# Mutating a nanobody against a DUF234 protein

The target is a DUF234 domain-containing protein from an unclassified Mesorhizobium.

Target sequence: MKLLQQFRSQSYELLNQLQHEFLIIRALDWLKERPAYGRVTRWTWHPTSTGTATEPDLLGCRGEVALISAEITTSANPDGVIDQRMRRTLHKLANMSGERFYFVASATMAARATTKVGKANYPITVVNLNSDMA

Starting nanobody, numbered sequentially along the chain: QVQLVESGGGLVQAGGSLRLSCAASGFSISRYVMYWYRQAPGKEREWVAAINDKKDKTEYADSVKGRFTISRDNAKNTVYLQMNSLKPEDTAVYYCYVYVNREYWGQGTQVTVSA

A model of the two together, with the target as the first chain:
């Protein structure tokens, strides 16, 4: 029984990393329509399985200037644990440099994040990557 | 009501200097990357300079590097572009720009550099 549970846990971690990396690619696709995107000469991204990283999931720089900082989440529902992580992630992102984006994959995550950003007056744009909105 | 208002443009001889100002309202510039762009007649709008919101790190287009300086005064909520050693090629409408949930552009200020 322990071996099956370990296999399932490892498989979920791999799938989450792949999903997260695919969302980063989609986030870059969305970002290319922003004027700042064309100014970026170096992109750095981090598969954030650590949860405590001080760097954003996605960072766009030109020389020493951070132009874009973004966090990307695969989470679908903003329940208790996810809500607490969202709060921490938004606070972290608000203290970073550049144009700041929080990319989510569901309307309920977007609504919850938008509320938190508004209440805290964070300089963060919430983007739902699964929206048909232009 | 985010608003950006540029001023300080005018006519200047080649080799001269101008200082542009961008007065911002409806948000605090200290929390955002602020940009200058320009558009010459018949050309596409091009990026000129950026100043980010942490440690005021700056970058410039190659064509203006060493001649132009972007700066800001957060207490006055104002961004500046000091333009030195001006060339006729710098003739353009200069725009202030910020992204706050969406793009915001100022109305622009005309800079004309005569030979």
């Amino acid at each position: 029984m322990k071996l099956l549970q370990q296999f399932r846990s490892q498989s979920y971690e791999l799938l989450n990393q792949l999903q997260h990396e695919f969302l980063i690619i989609r986030a870059l696709d969305w970002l290319k329509e922003r004027p700042a995107y064309g100014r970026v000469t170096r992109w750095t991204w981090h598969p954030t399985s650590t949860g405590t990283a001080t760097e954003p999931d996605l960072l766009g720089c030109r020389g020493e200037v951070a132009l874009i900082s973004a966090e990307i989440t695969t989470s679908a529902n903003p329940d208790g644990v996810i809500d607490q992580r969202m709060r921490r992630t938004l606070h972290k992102l608000a203290n970073m440099s550049g144009e700041r984006f929080y990319f989510v994959a569901s309307a309920t995550m977007a609504a919850r994040a938008t509320t938190k950003v508004g209440k805290a007056n964070y300089p963060i744009t919430v983007v739902n990557l699964n929206s048909d909105m232009a | 009501q985010v608003q950006l208002v540029e001023s300080g443009g005018g006519l200047v001889q080649a080799g001269g200097s101008l200082r542009l100002s961008c007065a911002a309202s409806g948000f605090s510039i200290s929390r955002y990357v602020m940009y200058w762009y320009r558009q010459a007649p018949g050309k596409e709008r091009e990026w000129v300079a950026a100043i980010n919101d942490k440690k005021d790190k700056t970058e410039y287009a190659d064509s203006v590097k060493g001649r132009f300086t972007i700066s800001r005064d957060n207490a006055k909520n104002t961004v500046y572009l000091q333009m030195n050693s001006l060339k006729p090629e710098d003739t353009a409408v200069y725009y202030c720009y910020v992204y706050v949930n969406r793009e915001y552009w100022g109305q622009g200020t005309q800079v004309t550099v005569s030979a």

All structures and binding effects described here are predicted by computation rather than measured in a laboratory.

## Asp53His

What happens when histidine replaces the binder's Asp53, in CDR2?

Prediction: The mutant binds worse. Aspartate forms a salt bridge with target Arg100 and a hydrogen bond to the backbone of target Gly98. Histidine loses both, keeping only contact with target Ser97, which suggests that a negative charge suits this spot.

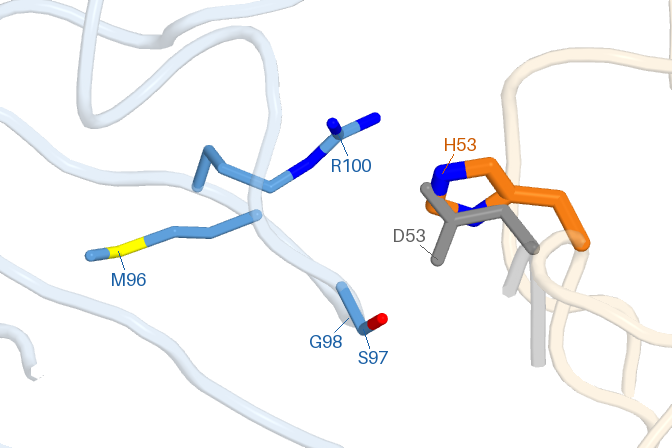
Asp53His beside target Ser97, Gly98 and Arg100, with the old side chain gray, the new one orange and target residues blue. Only one of the repeated predictions is pictured each time, with dashes for its possible hydrogen bonds; the text follows the consensus of the predictions, so the two can differ.

## Tyr97Asn and Asn101Tyr

What if the binder's CDR3 trades a tyrosine at 97 for one at 101?

Prediction: Binding is much worse. In the parent sequence, Tyr97 rests on target Pro35 and Asn101 grazes target Thr125. The mutant has no reliably modelled position on the target, so neither mutation can be singled out.

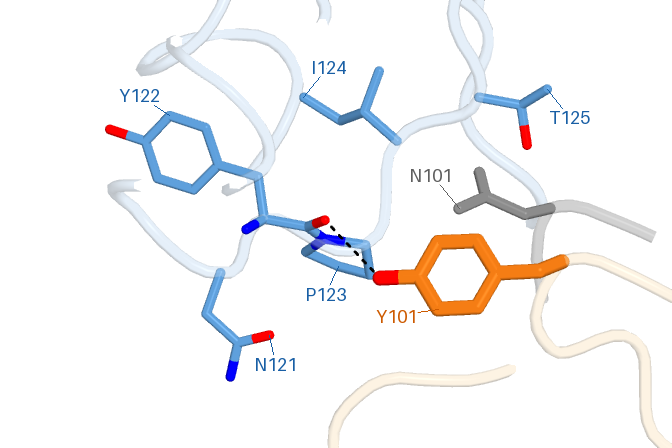
Asn101Tyr near target Pro123, Ile124 and Thr125.

## Tyr99Phe

Does the hydroxyl of the binder's Tyr99, in CDR3, matter?

Prediction: The mutant binds better without it and becomes the parent sequence. Both rings lie against target Arg34, Glu99, Phe101 and Thr125. The hydroxyl makes no evident hydrogen bond, so removing it may avoid burying an unpaired polar group. Elsewhere, binder Glu103 gains a salt bridge with target Arg34, and binder Asn52 a hydrogen bond to the backbone of target Ala66.

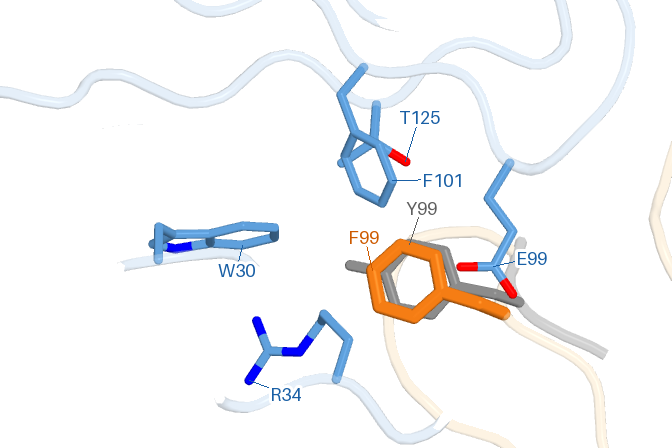
Tyr99Phe among target Arg34, Glu99, Phe101 and Thr125.

## Phe99Asn

How does a small polar side chain fare at the same binder position?

Prediction: It binds worse than the parent sequence. Asparagine hydrogen-bonds to target Glu99 and Thr125 but gives up the ring's contacts with target Arg34 and Phe101. The new bonds apparently do not repay the lost nonpolar surface.

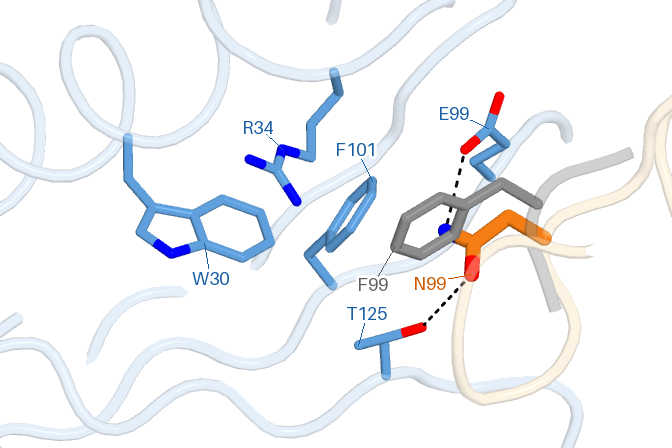
Phe99Asn with target Arg34, Glu99, Phe101 and Thr125.

## Asn52Met

What does methionine do in place of the binder's Asn52, in CDR2?

Prediction: This mutant binds far worse. Asparagine touches target Val65 and bonds to the backbone of target Ala66. With methionine, no dependable complex emerges, perhaps because the longer side chain lacks room.

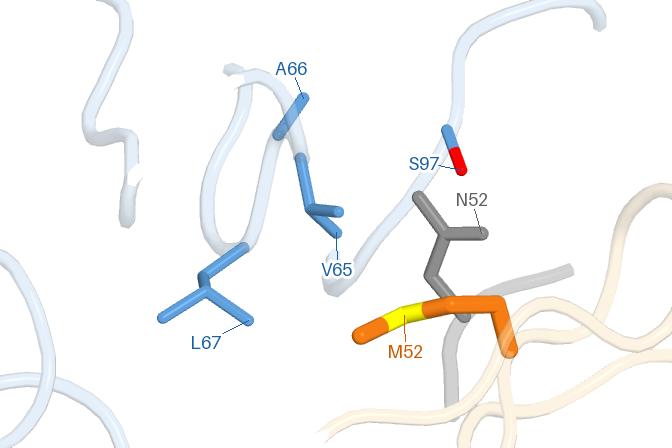
Asn52Met near target Val65, Ala66 and Leu67.

## Tyr32Phe and Phe99Glu

What follows when the binder loses a hydroxyl in CDR1 and gains an acid in CDR3?

Prediction: The pair binds much worse, and its placement becomes uncertain. In the parent sequence, Tyr32 leans on target Pro123 and Phe99 fills the site around target Phe101. An acid next to the target's own Glu99 could be repelled, though the mutations are not tested separately.

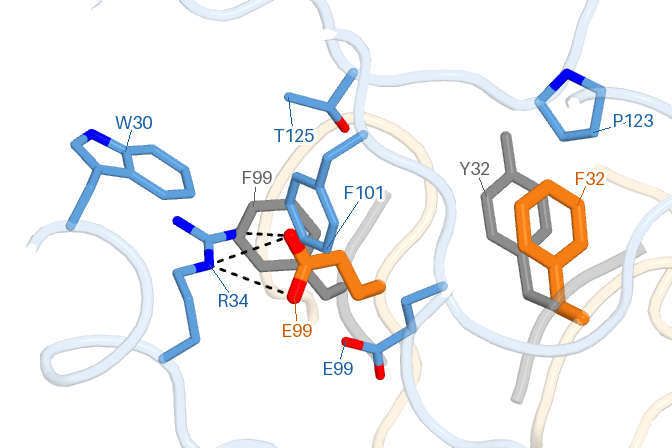
Tyr32Phe and Phe99Glu with target Arg34, Glu99, Phe101 and Pro123.

## Tyr35Thr

How does the binder respond to threonine at position 35, in CDR1?

Prediction: It binds far worse. Tyrosine reaches target Leu67 and hydrogen-bonds to target Glu99, whereas threonine bonds to target Arg39 instead. The short side chain probably leaves the Leu67 patch uncovered, with no neighbor taking over.

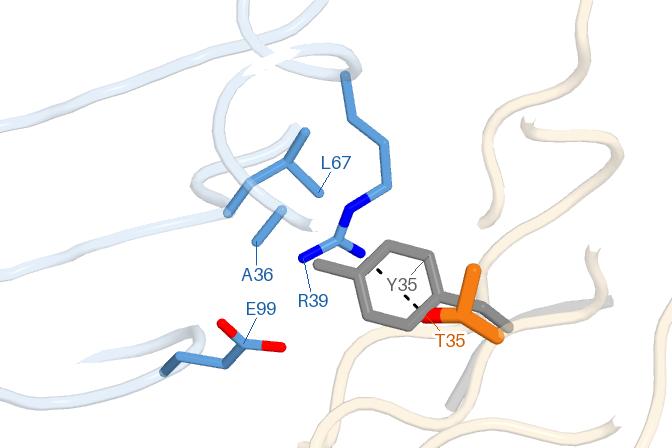
Tyr35Thr among target Ala36, Arg39, Leu67 and Glu99.

## Asn101Gln

What does an extra methylene do at the binder's Asn101, in CDR3?

Prediction: Binding is better, and Gln101 joins the parent sequence. Asparagine only brushes target Ile124 and Thr125. Glutamine hydrogen-bonds to the Ile124 backbone and settles against Thr125. Its added reach seems to outweigh the loss of a backbone hydrogen bond from binder Val100 to target Thr125.

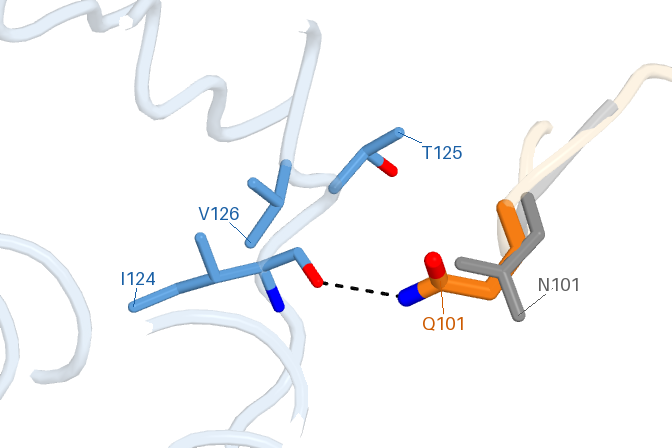
Asn101Gln beside target Ile124, Thr125 and Val126.

## Arg31Asn and Phe99Lys

What if the binder loses a positive charge in CDR1 and gains one in CDR3?

Prediction: The mutant binds much worse. In the parent sequence, Arg31 touches target Pro123 and hydrogen-bonds to target Arg100 and Asn121, while Phe99 lies against target Phe101. The mutant yields no trustworthy arrangement. Losing the ring is a plausible cause, given Phe99Asn, but this pair cannot establish it.

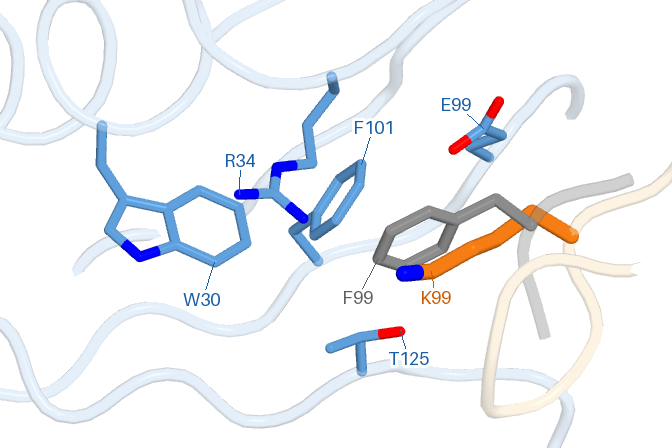
Phe99Lys near target Arg34, Glu99, Phe101 and Thr125.

## Asp53Glu

Is one acid as good as another at binder position 53?

Prediction: No, glutamate binds far worse. It keeps aspartate's links to target Ser97, Gly98 and Arg100 and adds a hydrogen bond to Ser97, so its own contacts do not explain the result. Its length may displace CDR2: binder Asn52 loses target Val65 and Ala66, and binder Lys54 loses target Ser97.

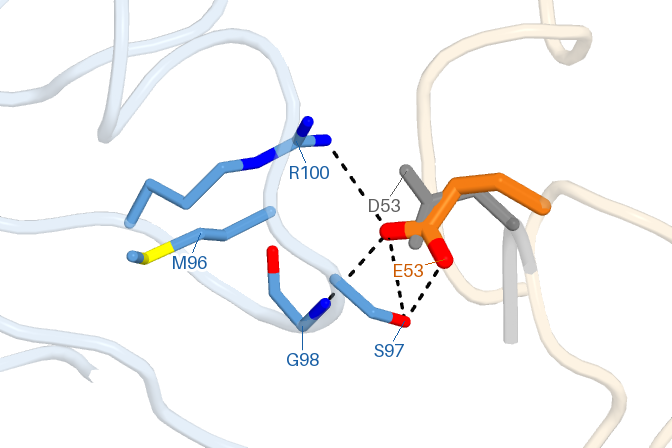
Asp53Glu beside target Ser97, Gly98 and Arg100.

## Lys54Glu and Glu59Asp

What comes of reversing one charge and shortening another side chain in the binder's CDR2?

Prediction: Together they bind worse. Lys54 lies against target Ser97, which Glu54 scarcely reaches. Glu59 touches target Arg62 and Val65, while Asp59 forms a salt bridge with Arg62 but leaves Val65. Binder Lys57 also loses its salt bridge with target Glu64. The losses appear to outweigh the gain, though each mutation's share is unknown.

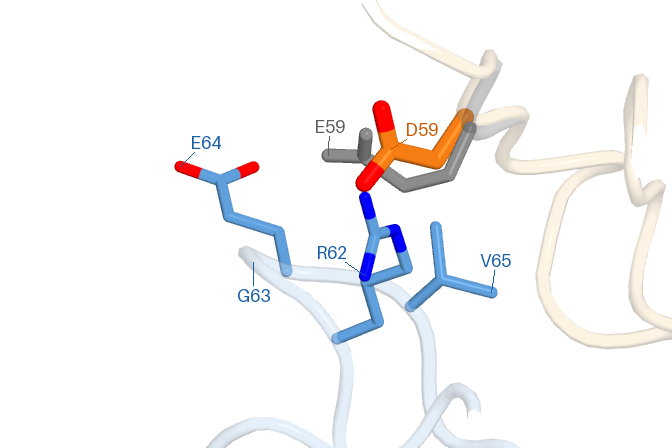
Glu59Asp near target Arg62, Glu64 and Val65.

## Tyr97Asp and Gln101His

How do aspartate and histidine fare at these positions in the binder's CDR3?

Prediction: Binding is far worse. Asp97 forms a salt bridge with target Arg39 but abandons tyrosine's contact with target Pro35. His101 lacks glutamine's bond to the target Ile124 backbone and only skims target Thr125. Salt bridges to target Arg34 and Glu64 also disappear. Either mutation, or both, could be responsible.

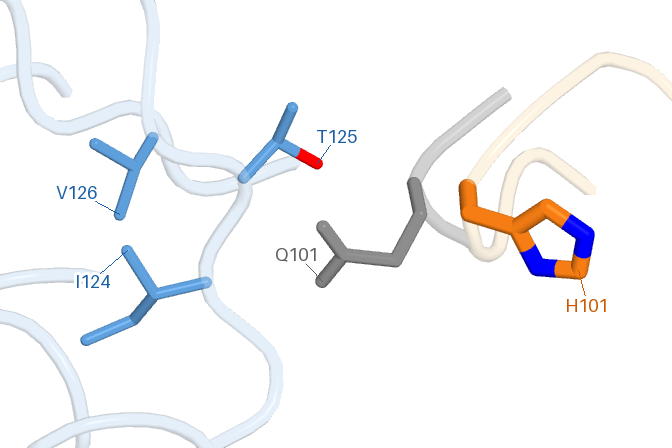
Gln101His beside target Ile124, Thr125 and Val126.

## Val33Leu and Tyr35Met

What happens when the binder's CDR1 takes leucine at 33 and methionine at 35?

Prediction: The mutant binds better, and both mutations enter the parent sequence. Val33 touches only target Gly98, while Leu33 also reaches target Leu67 and Glu99. Met35 gives up tyrosine's contacts with those residues, hydrogen bond included, and meets target Ala36. Leucine seems to cover the patch left bare in Tyr35Thr, but the credit belongs to the pair.

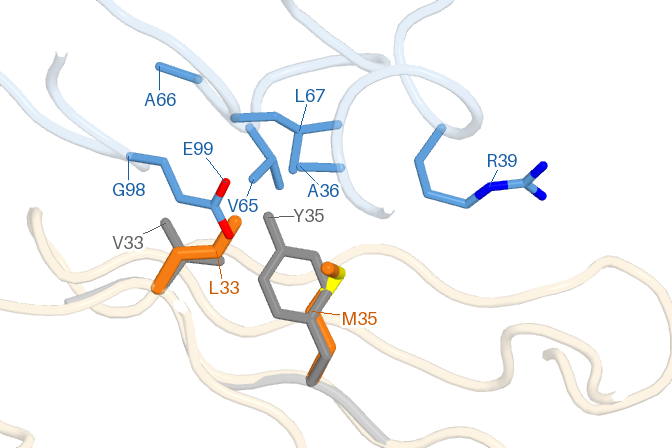
Val33Leu and Tyr35Met among target Ala36, Leu67, Gly98 and Glu99.

## Leu33Phe

What does an aromatic ring do at binder position 33?

Prediction: The mutant binds much worse. Leucine sits against target Leu67, Gly98 and Glu99. With phenylalanine the nanobody docks differently, and this residue touches target Ala94 and Tyr122 while its backbone bonds to target His91 and Asn95. The ring is probably too bulky for the original site.

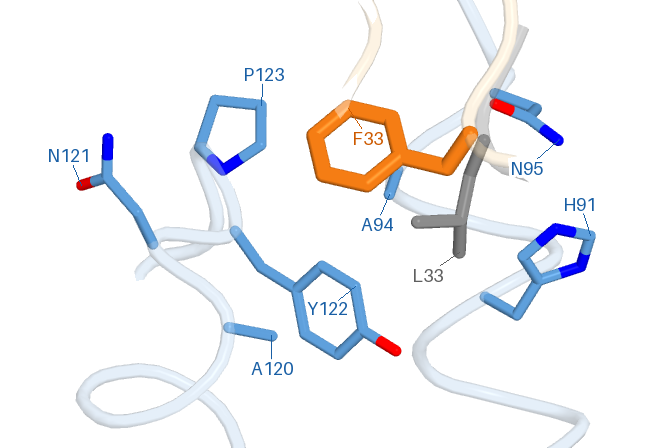
Leu33Phe near target His91, Ala94, Asn95 and Tyr122, with the old binder laid onto the new pose.

## Asn52Ser

What about serine at binder position 52?

Prediction: Binding is about the same, and the parent sequence keeps asparagine. Asn52 now simply rests on target Val65, whereas serine only grazes target Val65 and Ser97. That contact seems to contribute little.

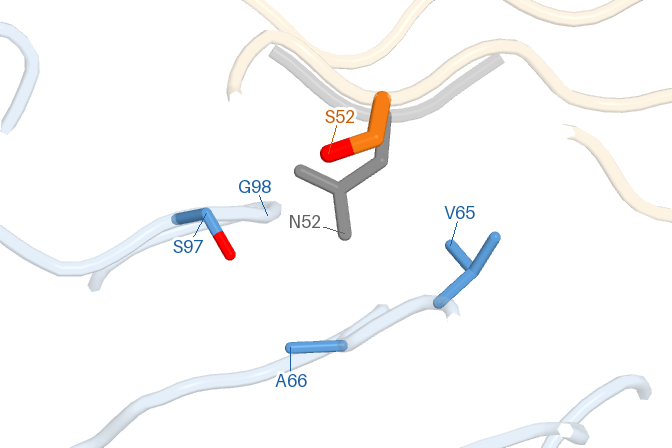
Asn52Ser near target Val65, Ala66 and Ser97.

## Arg31Val

How much does the binder depend on the arginine at position 31?

Prediction: Valine binds about as well, though it is not carried forward. Arginine's hydrogen bond to the target Asn121 backbone goes, but contact with target Pro123 remains. So does the bond to target Arg100, which comes from the binder's backbone and needs no particular side chain.

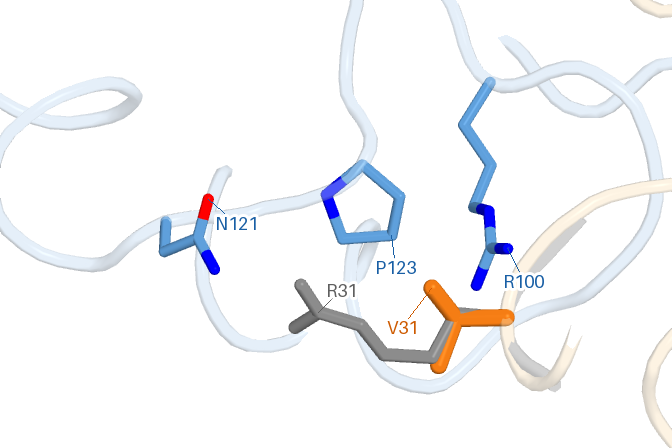
Arg31Val with target Arg100, Asn121 and Pro123.

## Asp56Gly

What is the effect of removing the side chain of the binder's Asp56, in CDR2?

Prediction: Binding is essentially unchanged, and the parent sequence stays. Neither residue makes lasting contact with the target, which probably explains the tolerance.

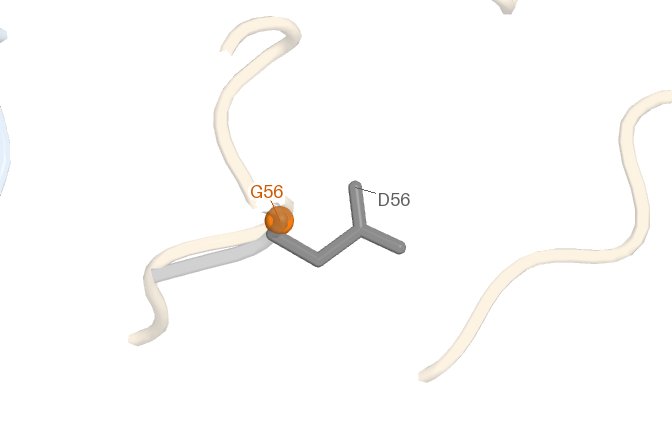
Asp56Gly, with no target residue close enough to be drawn.

## Asn52Gly

Does binder position 52 need a side chain?

Prediction: Glycine binds much like asparagine, which is retained. Contact with target Val65 becomes faint, and binder Lys54 loses touch with target Met96. Alongside serine and methionine, this suggests that the position tolerates shrinking more readily than lengthening.

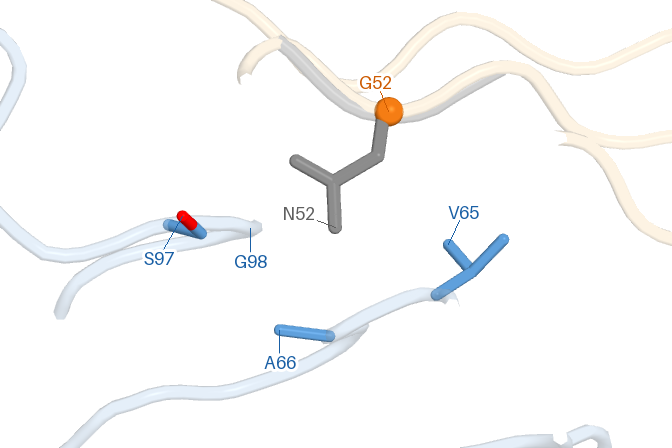
Asn52Gly near target Val65, Ala66 and Ser97.

## What this target wants from a binder

The best design carries Val33Leu, Tyr35Met, Tyr99Phe and Asn101Gln. It is predicted to bind far better than the starting nanobody, with a confidently modelled interface.

Final sequence: QVQLVESGGGLVQAGGSLRLSCAASGFSISRYLMMWYRQAPGKEREWVAAINDKKDKTEYADSVKGRFTISRDNAKNTVYLQMNSLKPEDTAVYYCYVFVQREYWGQGTQVTVSA

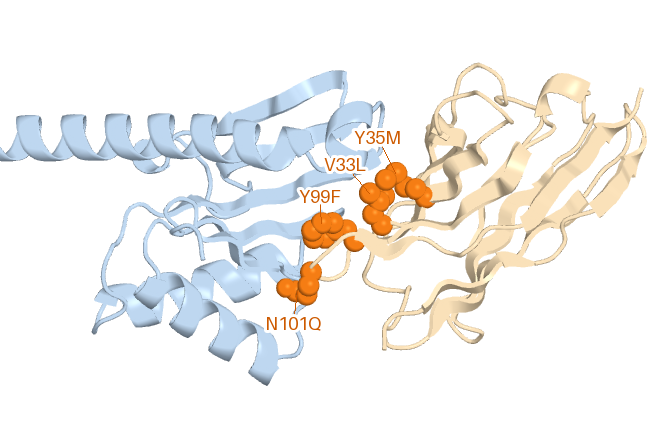
The final complex, with the target pale blue, the binder pale orange and side chains that differ from the start as orange spheres.

In the binder's CDR3, the predictions favor a nonpolar ring at 99, against target Arg34, Glu99, Phe101 and Thr125, and glutamine at 101 to reach the target Ile124 backbone. Binder Tyr97 stays on target Pro35, although it is never changed alone.

In CDR1, they favor leucine at 33 paired with methionine at 35, covering target Leu67, Gly98 and Ala36. In CDR2, they favor aspartate at 53 for target Arg100 and the Gly98 backbone, where both length and charge seem to matter. Binder positions 31 and 56 are more forgiving, and 52 accepts small residues.

The predictions argue against bulk at binder positions 33 and 52, threonine at 35 beside Val33, a longer acid or histidine at 53, and polar or charged replacements for the ring at 99. Several mutants gain a hydrogen bond or salt bridge yet are predicted to bind worse, so a new polar contact is best weighed against the packing it costs.